# Designing a minibinder for a bacterial ASCH domain-containing protein

The target, a bacterial ASCH domain-containing protein: MMKFSKEYSKLTKKRFTTIRKNTRRYKPESIYDIITPKQKFRARIISREYITKKDITDFIALYDADCFYKRELIELLEKWYGEHFDDFVLITLERIDE

The starting binder, 91 residues long: GRRRRKRRIRRLVLRLQRLFAEVARRGSERAAREGVEVQRQLAEADPEDARHWRRMAERLEAAIGSGDAARYIRPDWRLHQDFFDDVLAAL

The two are predicted to dock like this:
């Protein structure tokens, strides 16, 4: 199960990303229930990439989090995980059409 | 109508893919400037993704102004192409 706290614009796309802590959960080919305030659907993890905050670009911030500047997304990650935490994964998911 | 709009979006996205490839490979300022214009036309033609097209156009234009369009595109190459492919697949 993956929860999204708001209806990010990416959630209307066939493929979309999420940035999470680097854990053992998010394995390629795994299927997750995606739960948002307005939707529930299934998606398959098609890739998983290790990233740090310095790997976050303005485009990633726009695509992943609807942020105009990369600093906005970096600040959110720091708020959630602390200023010194830097061990993330960029997960790409593909929506499963039922 | 709808079919004409879809054909226009397809042509513009395919052109944009070629322009981004030229910028990434060669750093072509001409291709980057054409990319800005194509993205602005896409924002008008494609209301579903208009916000993304406008934002991408703004960022590419800023990168041109700093002399750095290739550096803007190369790090996100895969994500740019994925976005373009998703637009094409949805037509």
């Amino acid at each position: 199960m993956m929860k999204f706290s708001k209806e990010y614009s990416k959630l209307t796309k066939k493929r979309f990303t999420t940035i999470r802590k680097n854990t053992r959960r998010y394995k390629p080919e795994s299927i997750y229930d995606i739960i948002t305030p307005k939707q529930k659907f299934r998606a398959r993890i098609i890739s998983r990439e290790y990233i740090t905050k310095k790997d976050i670009t303005d485009f990633i911030a726009l695509y992943d989090a609807d942020c105009f500047y990369k600093r906005e997304l970096i600040e959110l990650l720091e708020k959630w995980y602390g200023e010194h935490f830097d061990d993330f994964v960029l997960i790409t998911l593909e929506r499963i059409d039922e | 109508g709808r079919r004409r709009r879809k054909r226009r979006i397809r042509r513009l996205v395919l052109r944009l893919q070629r322009l981004f490839a030229e910028v990434a490979r060669r750093g072509s300022e001409r291709a980057a400037r054409e990319g800005v214009e194509v993205q602005r036309q896409l924002a008008e033609a494609d209301p579903e993704d208009a916000r993304h097209w406008r934002r991408m156009a703004e960022r590419l234009e800023a990168a041109i102004g700093s002399g750095d369009a290739a550096r803007y595109i190369r790090p996100d190459w895969r994500l740019h192409q994925d976005f373009f492919d998703d637009v094409l697949a949805a037509l």

The site on the target included a largely helical stretch bearing Thr57, Asp58, Phe59, Ile60, Leu62 and Tyr63, a loop with Asp66 and Phe68, and a basic run of Lys13, Lys14 and Arg15. Every structure, gain, loss and tie described here was computed, not measured.

All swaps were made in the binder, and each candidate was compared with the best design so far, called the template. The starting template could not be placed reliably on the target.

## Candidate 1

The variant with tyrosine in place of Arg78 and tryptophan in place of Asp82 kept about the same predicted affinity. With two new aromatic rings on helix 4, the binder still lacked a reliable placement, and neither swap was kept.

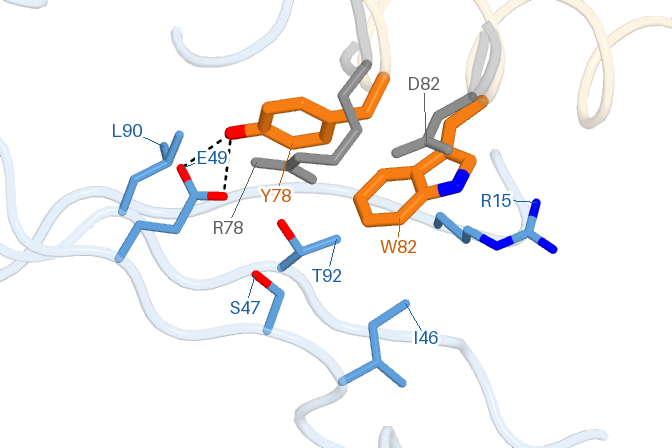
Tyrosine in place of Arg78 and tryptophan in place of Asp82, with old side chains gray, new ones orange, and target residues, including Arg15, Glu49 and Thr92, blue. In every panel, a dashed line is a polar contact in that particular model; a bond that most other predictions lack is treated as absent in the text.

## Candidate 2

With lysine in place of Pro75 and asparagine in place of Asp82, the binder was predicted to hold the target far more firmly. Helix 4 now docked, with Lys75 against target Thr57 and Asn82 hydrogen-bonded to target Arg15. Removing proline may have steadied the helix, but the pairing obscured each swap's share. This became the template.

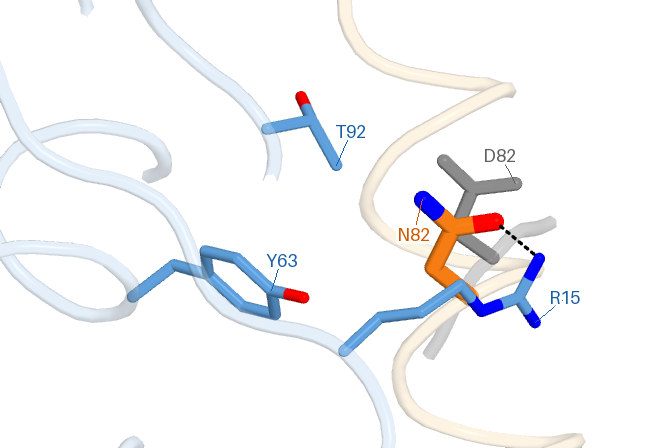
Asparagine in place of Asp82, with target Arg15, Tyr63 and Thr92.

## Candidate 3

Next came tyrosine in place of His52 and phenylalanine in place of Leu79. Predicted affinity worsened sharply. His52, on helix 3, had hydrogen-bonded to target Ser9 and the Leu62 backbone, while Leu79, on helix 4, had rested against target Phe59 and Tyr63. Either larger side chain may have crowded the interface. No dependable pose remained, and both were dropped.

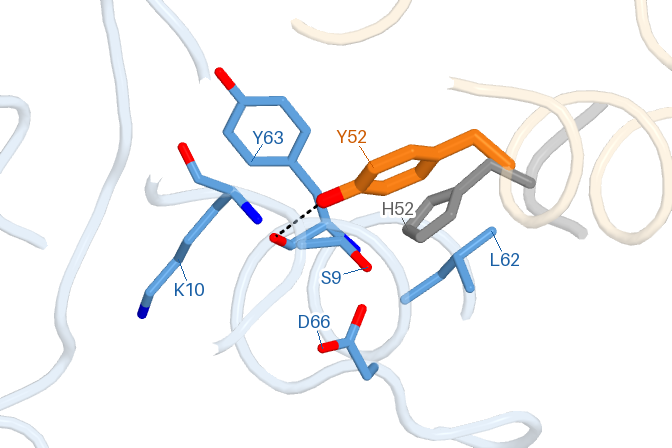
Tyrosine in place of His52, with target Ser9, Leu62 and Asp66.

## Candidate 4

For leucine in place of Asp76, the prediction was little change in affinity. On helix 4, aspartate had hydrogen-bonded to target Thr57 and touched Phe59; leucine met target Ile60 instead. The binder shifted, gaining His52 packing against target Phe59 and Tyr63 but losing hydrogen bonds to the target's Asp66 and Phe68 backbone. These changes may have cancelled, and the template stood.

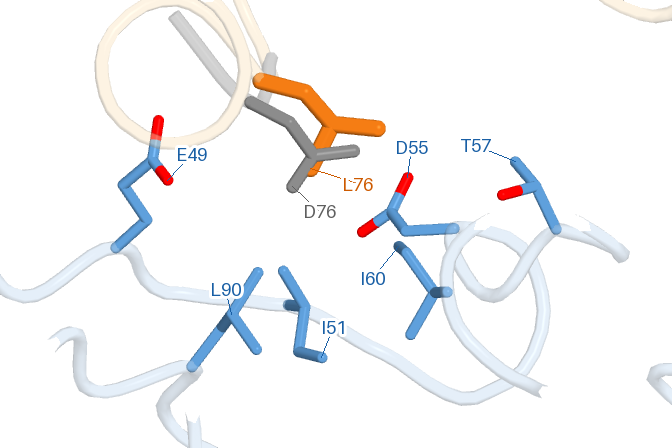
Leucine in place of Asp76, with the old binder overlaid on the new pose near target Thr57 and Ile60.

## Candidate 5

The variant with serine in place of Glu48 and aspartate in place of Asn82 lost much of its predicted affinity. Glu48, in a loop, had only grazed target Thr12 and Lys13, whereas Asn82 had hydrogen-bonded to target Arg15, making position 82 the likelier cause. Docking became uncertain, and the pair was discarded.

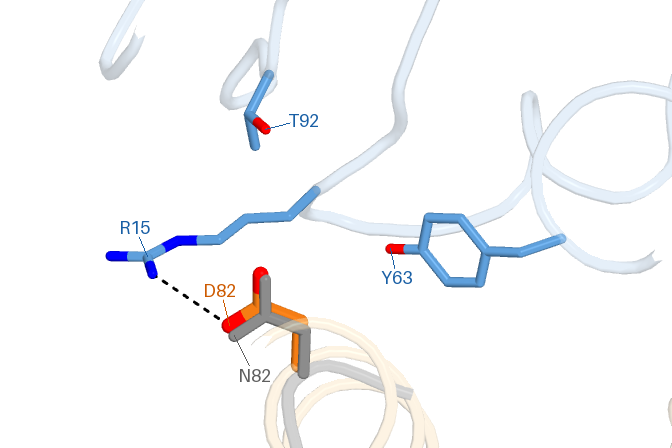
Aspartate in place of Asn82, with target Arg15, Tyr63 and Thr92.

## Candidate 6

With methionine in place of Arg55, the modelled binder held the target about as firmly. Both side chains reached from helix 3 to target Leu62 and Phe68, suggesting that a long chain for packing mattered more than charge. The template kept arginine.

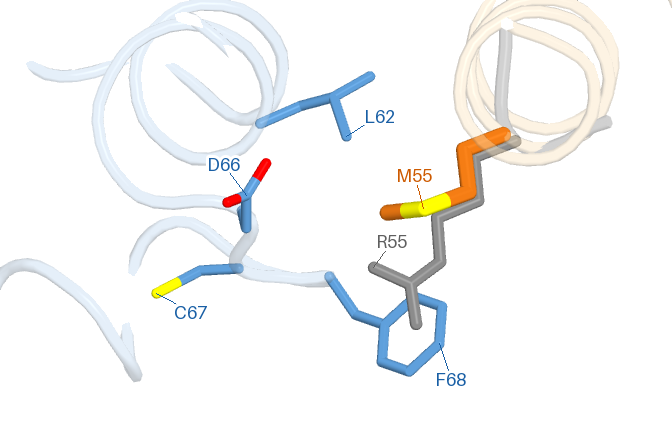
Methionine in place of Arg55, with target Leu62 and Phe68.

## Candidate 7

This candidate carried asparagine in place of Glu48 and leucine in place of Val87. Computed affinity fell steeply. Both old residues had brushed target Lys13, and neither replacement made a lasting contact. Elsewhere, binder Arg78 lost its hydrogen bond to target Thr92 and binder Asp86 its packing against Lys13, perhaps outweighing a new bond from binder Arg55 to the target's Asp66 backbone. Neither swap was kept.

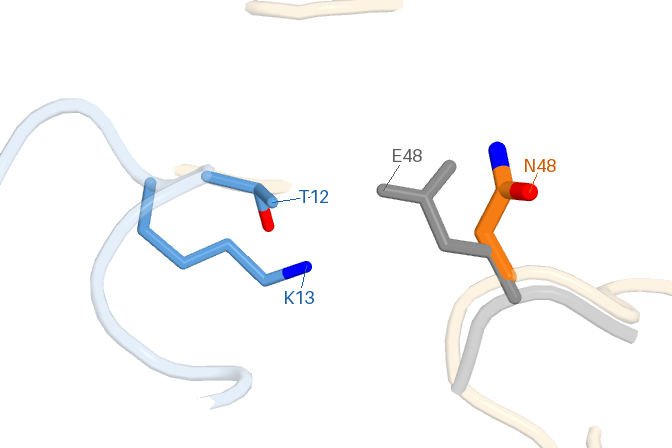
Asparagine in place of Glu48, with target Thr12 and Lys13.

## Candidate 8

For isoleucine in place of Asp76, the predicted outcome was a large loss of affinity. No reliable pose remained. Losing the hydrogen bond to target Thr57 could not alone explain this, since leucine had been tolerated. Isoleucine branches closer to the backbone and may have fitted this helical position poorly. Aspartate stayed.

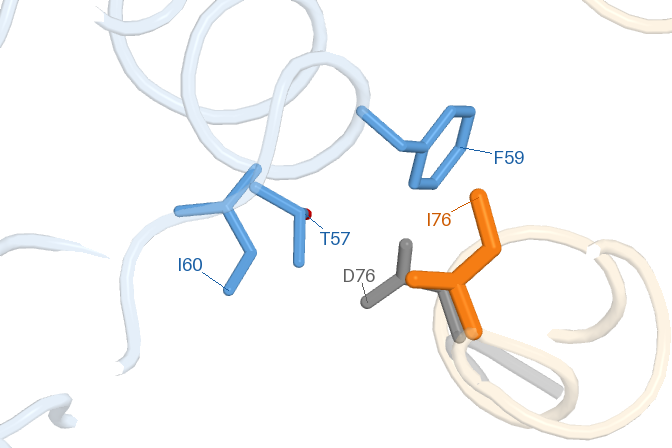
Isoleucine in place of Asp76, overlaid on the earlier pose beside target Thr57, Phe59 and Ile60.

## Candidate 9

The variant with glutamate in place of Gln39 and glutamate in place of Asp85 gained predicted affinity. Position 39, on helix 2, made no steady target contact before or after, while position 85, on helix 4, kept its salt bridge to target Arg15. Longer reach might have eased that bridge, but neither swap was tested alone. Both entered the template.

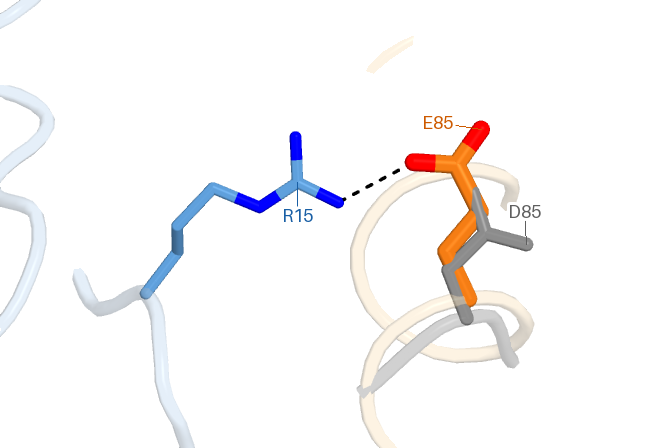
Glutamate in place of Asp85, with target Arg15.

## Candidate 10

With tryptophan in place of Asp49 and methionine in place of His80, the binder was expected to hold the target far less firmly. Loop position 49 traded a salt bridge with target Lys13 for packing against Ser9 and Lys13, while position 80 still touched target Phe59. Binder His52 and Leu79 also lost contact with target Ser9 and Tyr63, respectively. The missing charge pair was a plausible cause, and both swaps were dropped.

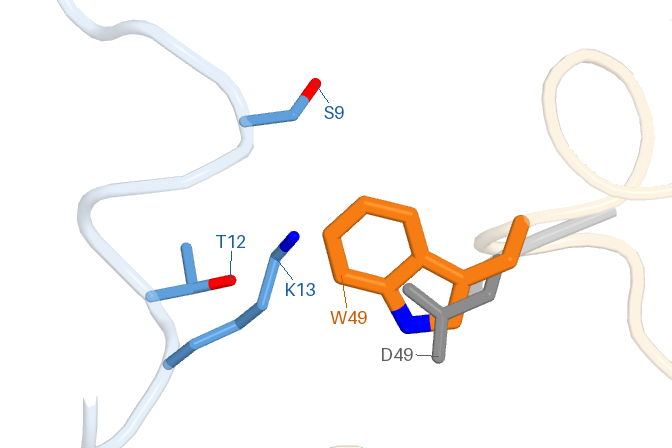
Tryptophan in place of Asp49, with target Ser9, Thr12 and Lys13.

## Candidate 11

Then came threonine in place of Asp49 and methionine in place of Arg78. Predicted affinity worsened greatly. Binder Asp49 had paired with target Lys13, and binder Arg78, on helix 4, had paired with target Glu49 and hydrogen-bonded to Thr92. Neutral replacements could form neither salt bridge, which may explain why docking became unreliable. The template stood.

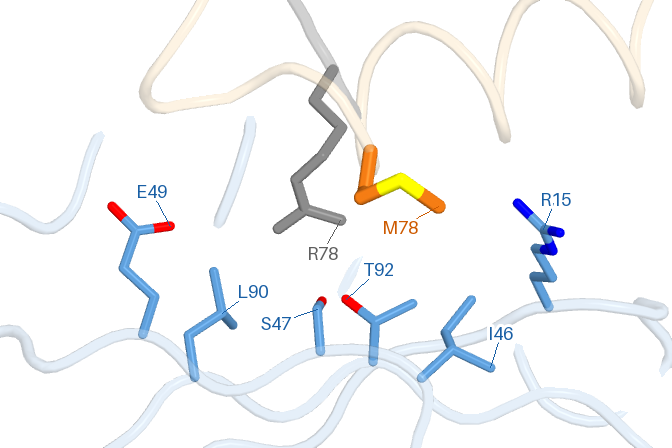
Methionine in place of Arg78, with target Arg15, Glu49 and Thr92.

## Candidate 12

For tryptophan in place of Val87, a large loss of affinity was predicted. Valine, late in helix 4, had only skimmed target Lys13, so its contacts did not explain why the binder lost its placement. The bulky ring may not have fitted, and valine stayed.

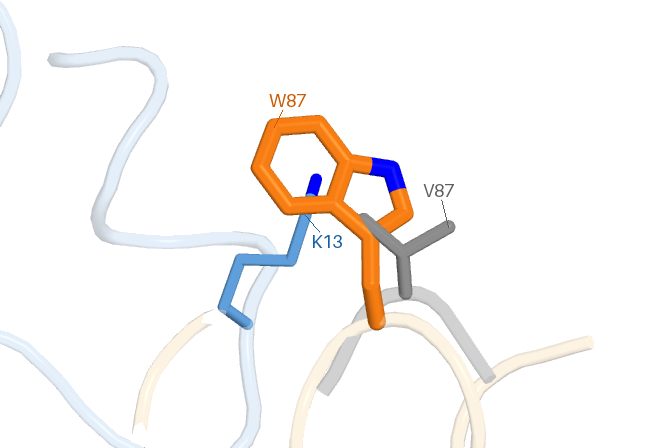
Tryptophan in place of Val87, overlaid on the earlier pose beside target Lys13.

## Candidate 13

The variant with only aspartate in place of Asn82 suffered a large loss of predicted affinity. Asparagine had packed against and hydrogen-bonded to target Arg15; aspartate gave no dependable pose. An acid might seem suited to arginine, but binder Glu85 and Asp86 already paired with Arg15, and another may have crowded like charges together. Asparagine stayed.

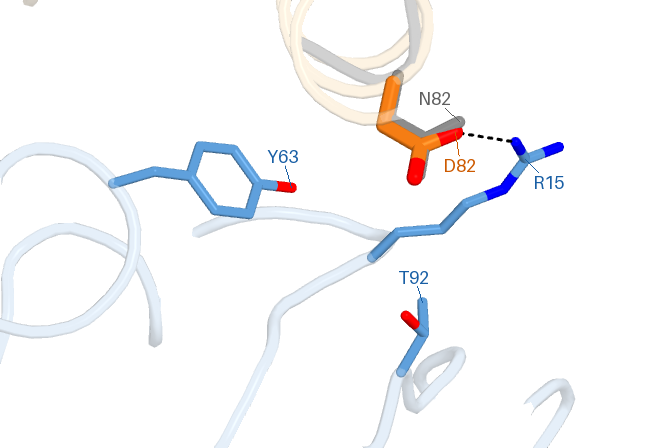
Aspartate in place of Asn82, with target Arg15, Tyr63 and Thr92.

## Candidate 14

With serine in place of Asp86, the modelled binder held the target far less firmly. From helix 4, aspartate had lain against target Lys13, Lys14 and Arg15, bonding to both the backbone and the charged side chain of Arg15. Short, neutral serine probably could not do both jobs. Placement became uncertain, and the swap was dropped.

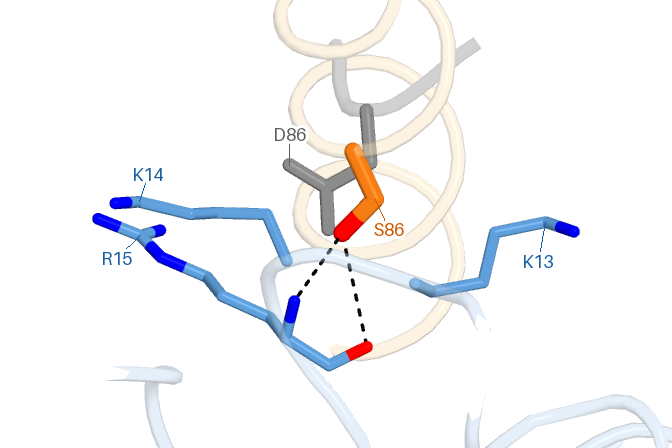
Serine in place of Asp86, with target Lys13, Lys14 and Arg15.

## Candidate 15

This candidate carried phenylalanine in place of His80. Predicted affinity improved. Both rings reached from helix 4 to target Phe59, but the less polar phenylalanine probably suited that hydrophobic neighbour better. The swap joined the template.

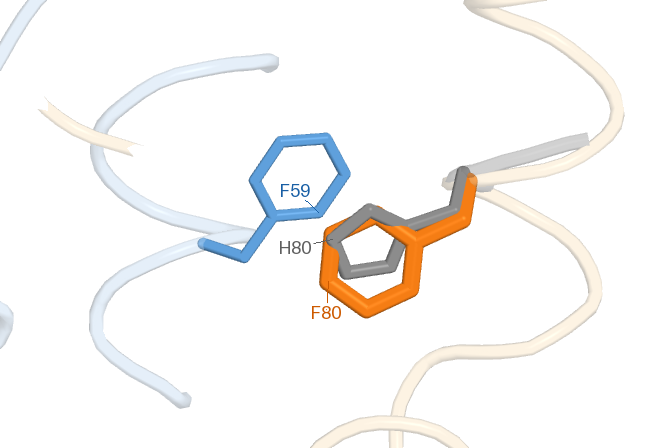
Phenylalanine in place of His80, with target Phe59.

## Candidate 16

For leucine in place of Arg59, the predicted outcome was a gain of affinity. On helix 3, leucine still touched target Asp58 but gave up arginine's salt bridge to it and hydrogen bond to the Phe68 backbone. Binder Arg55 took over that backbone bond, and binder Asp76 gained packing against target Ile60, which may have more than compensated. The swap was kept.

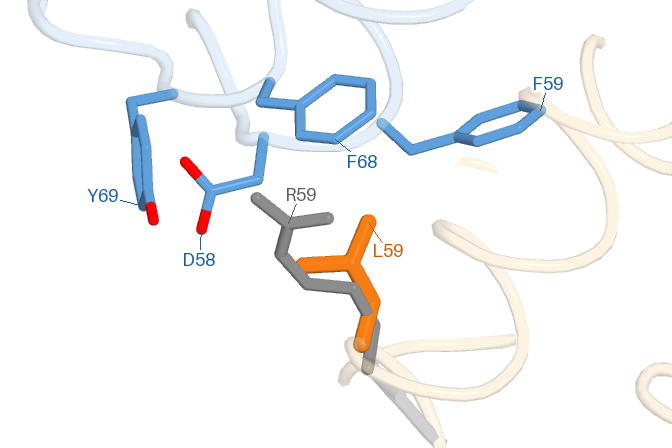
Leucine in place of Arg59, with target Asp58, Phe59, Phe68 and Tyr69.

## What the target wanted

Candidate 16 was the best overall, with a confidently modelled interface and far better predicted binding than the start. It carried the new residues Glu39, Leu59, Lys75, Phe80, Asn82 and Glu85.

Its sequence: GRRRRKRRIRRLVLRLQRLFAEVARRGSERAAREGVEVERQLAEADPEDARHWRRMAELLEAAIGSGDAARYIRKDWRLFQNFFEDVLAAL

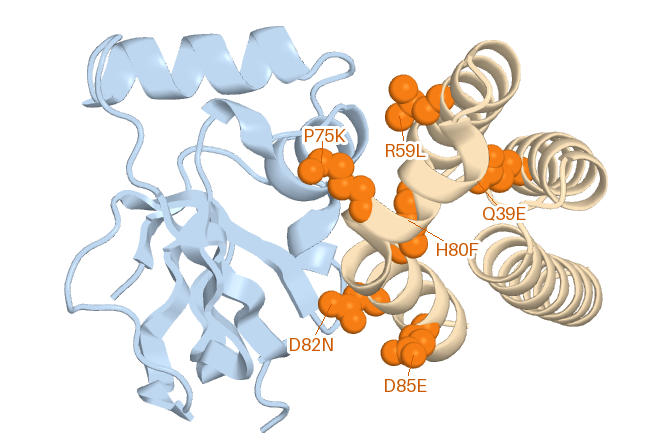
The final complex, with the target pale blue, the binder pale orange, and side chains that differ from the start as orange spheres.

The predictions favored hydrophobic binder residues (Met56, Leu79, Phe80 and Phe83) over target Phe59 and Tyr63. Along helix 3, they favored hydrogen-bonding His52, a long side chain at 55 against target Leu62 and Phe68, and leucine over arginine at 59.

At the target's basic run, they favored acids at binder positions 49, 85 and 86, but neutral asparagine at 82. They also supported keeping binder Lys75 and Arg78, although neither was tested alone. They argued against aspartate at 82, serine at 86, isoleucine at 76, tryptophan at 87, and enlarging positions 52 and 79 together.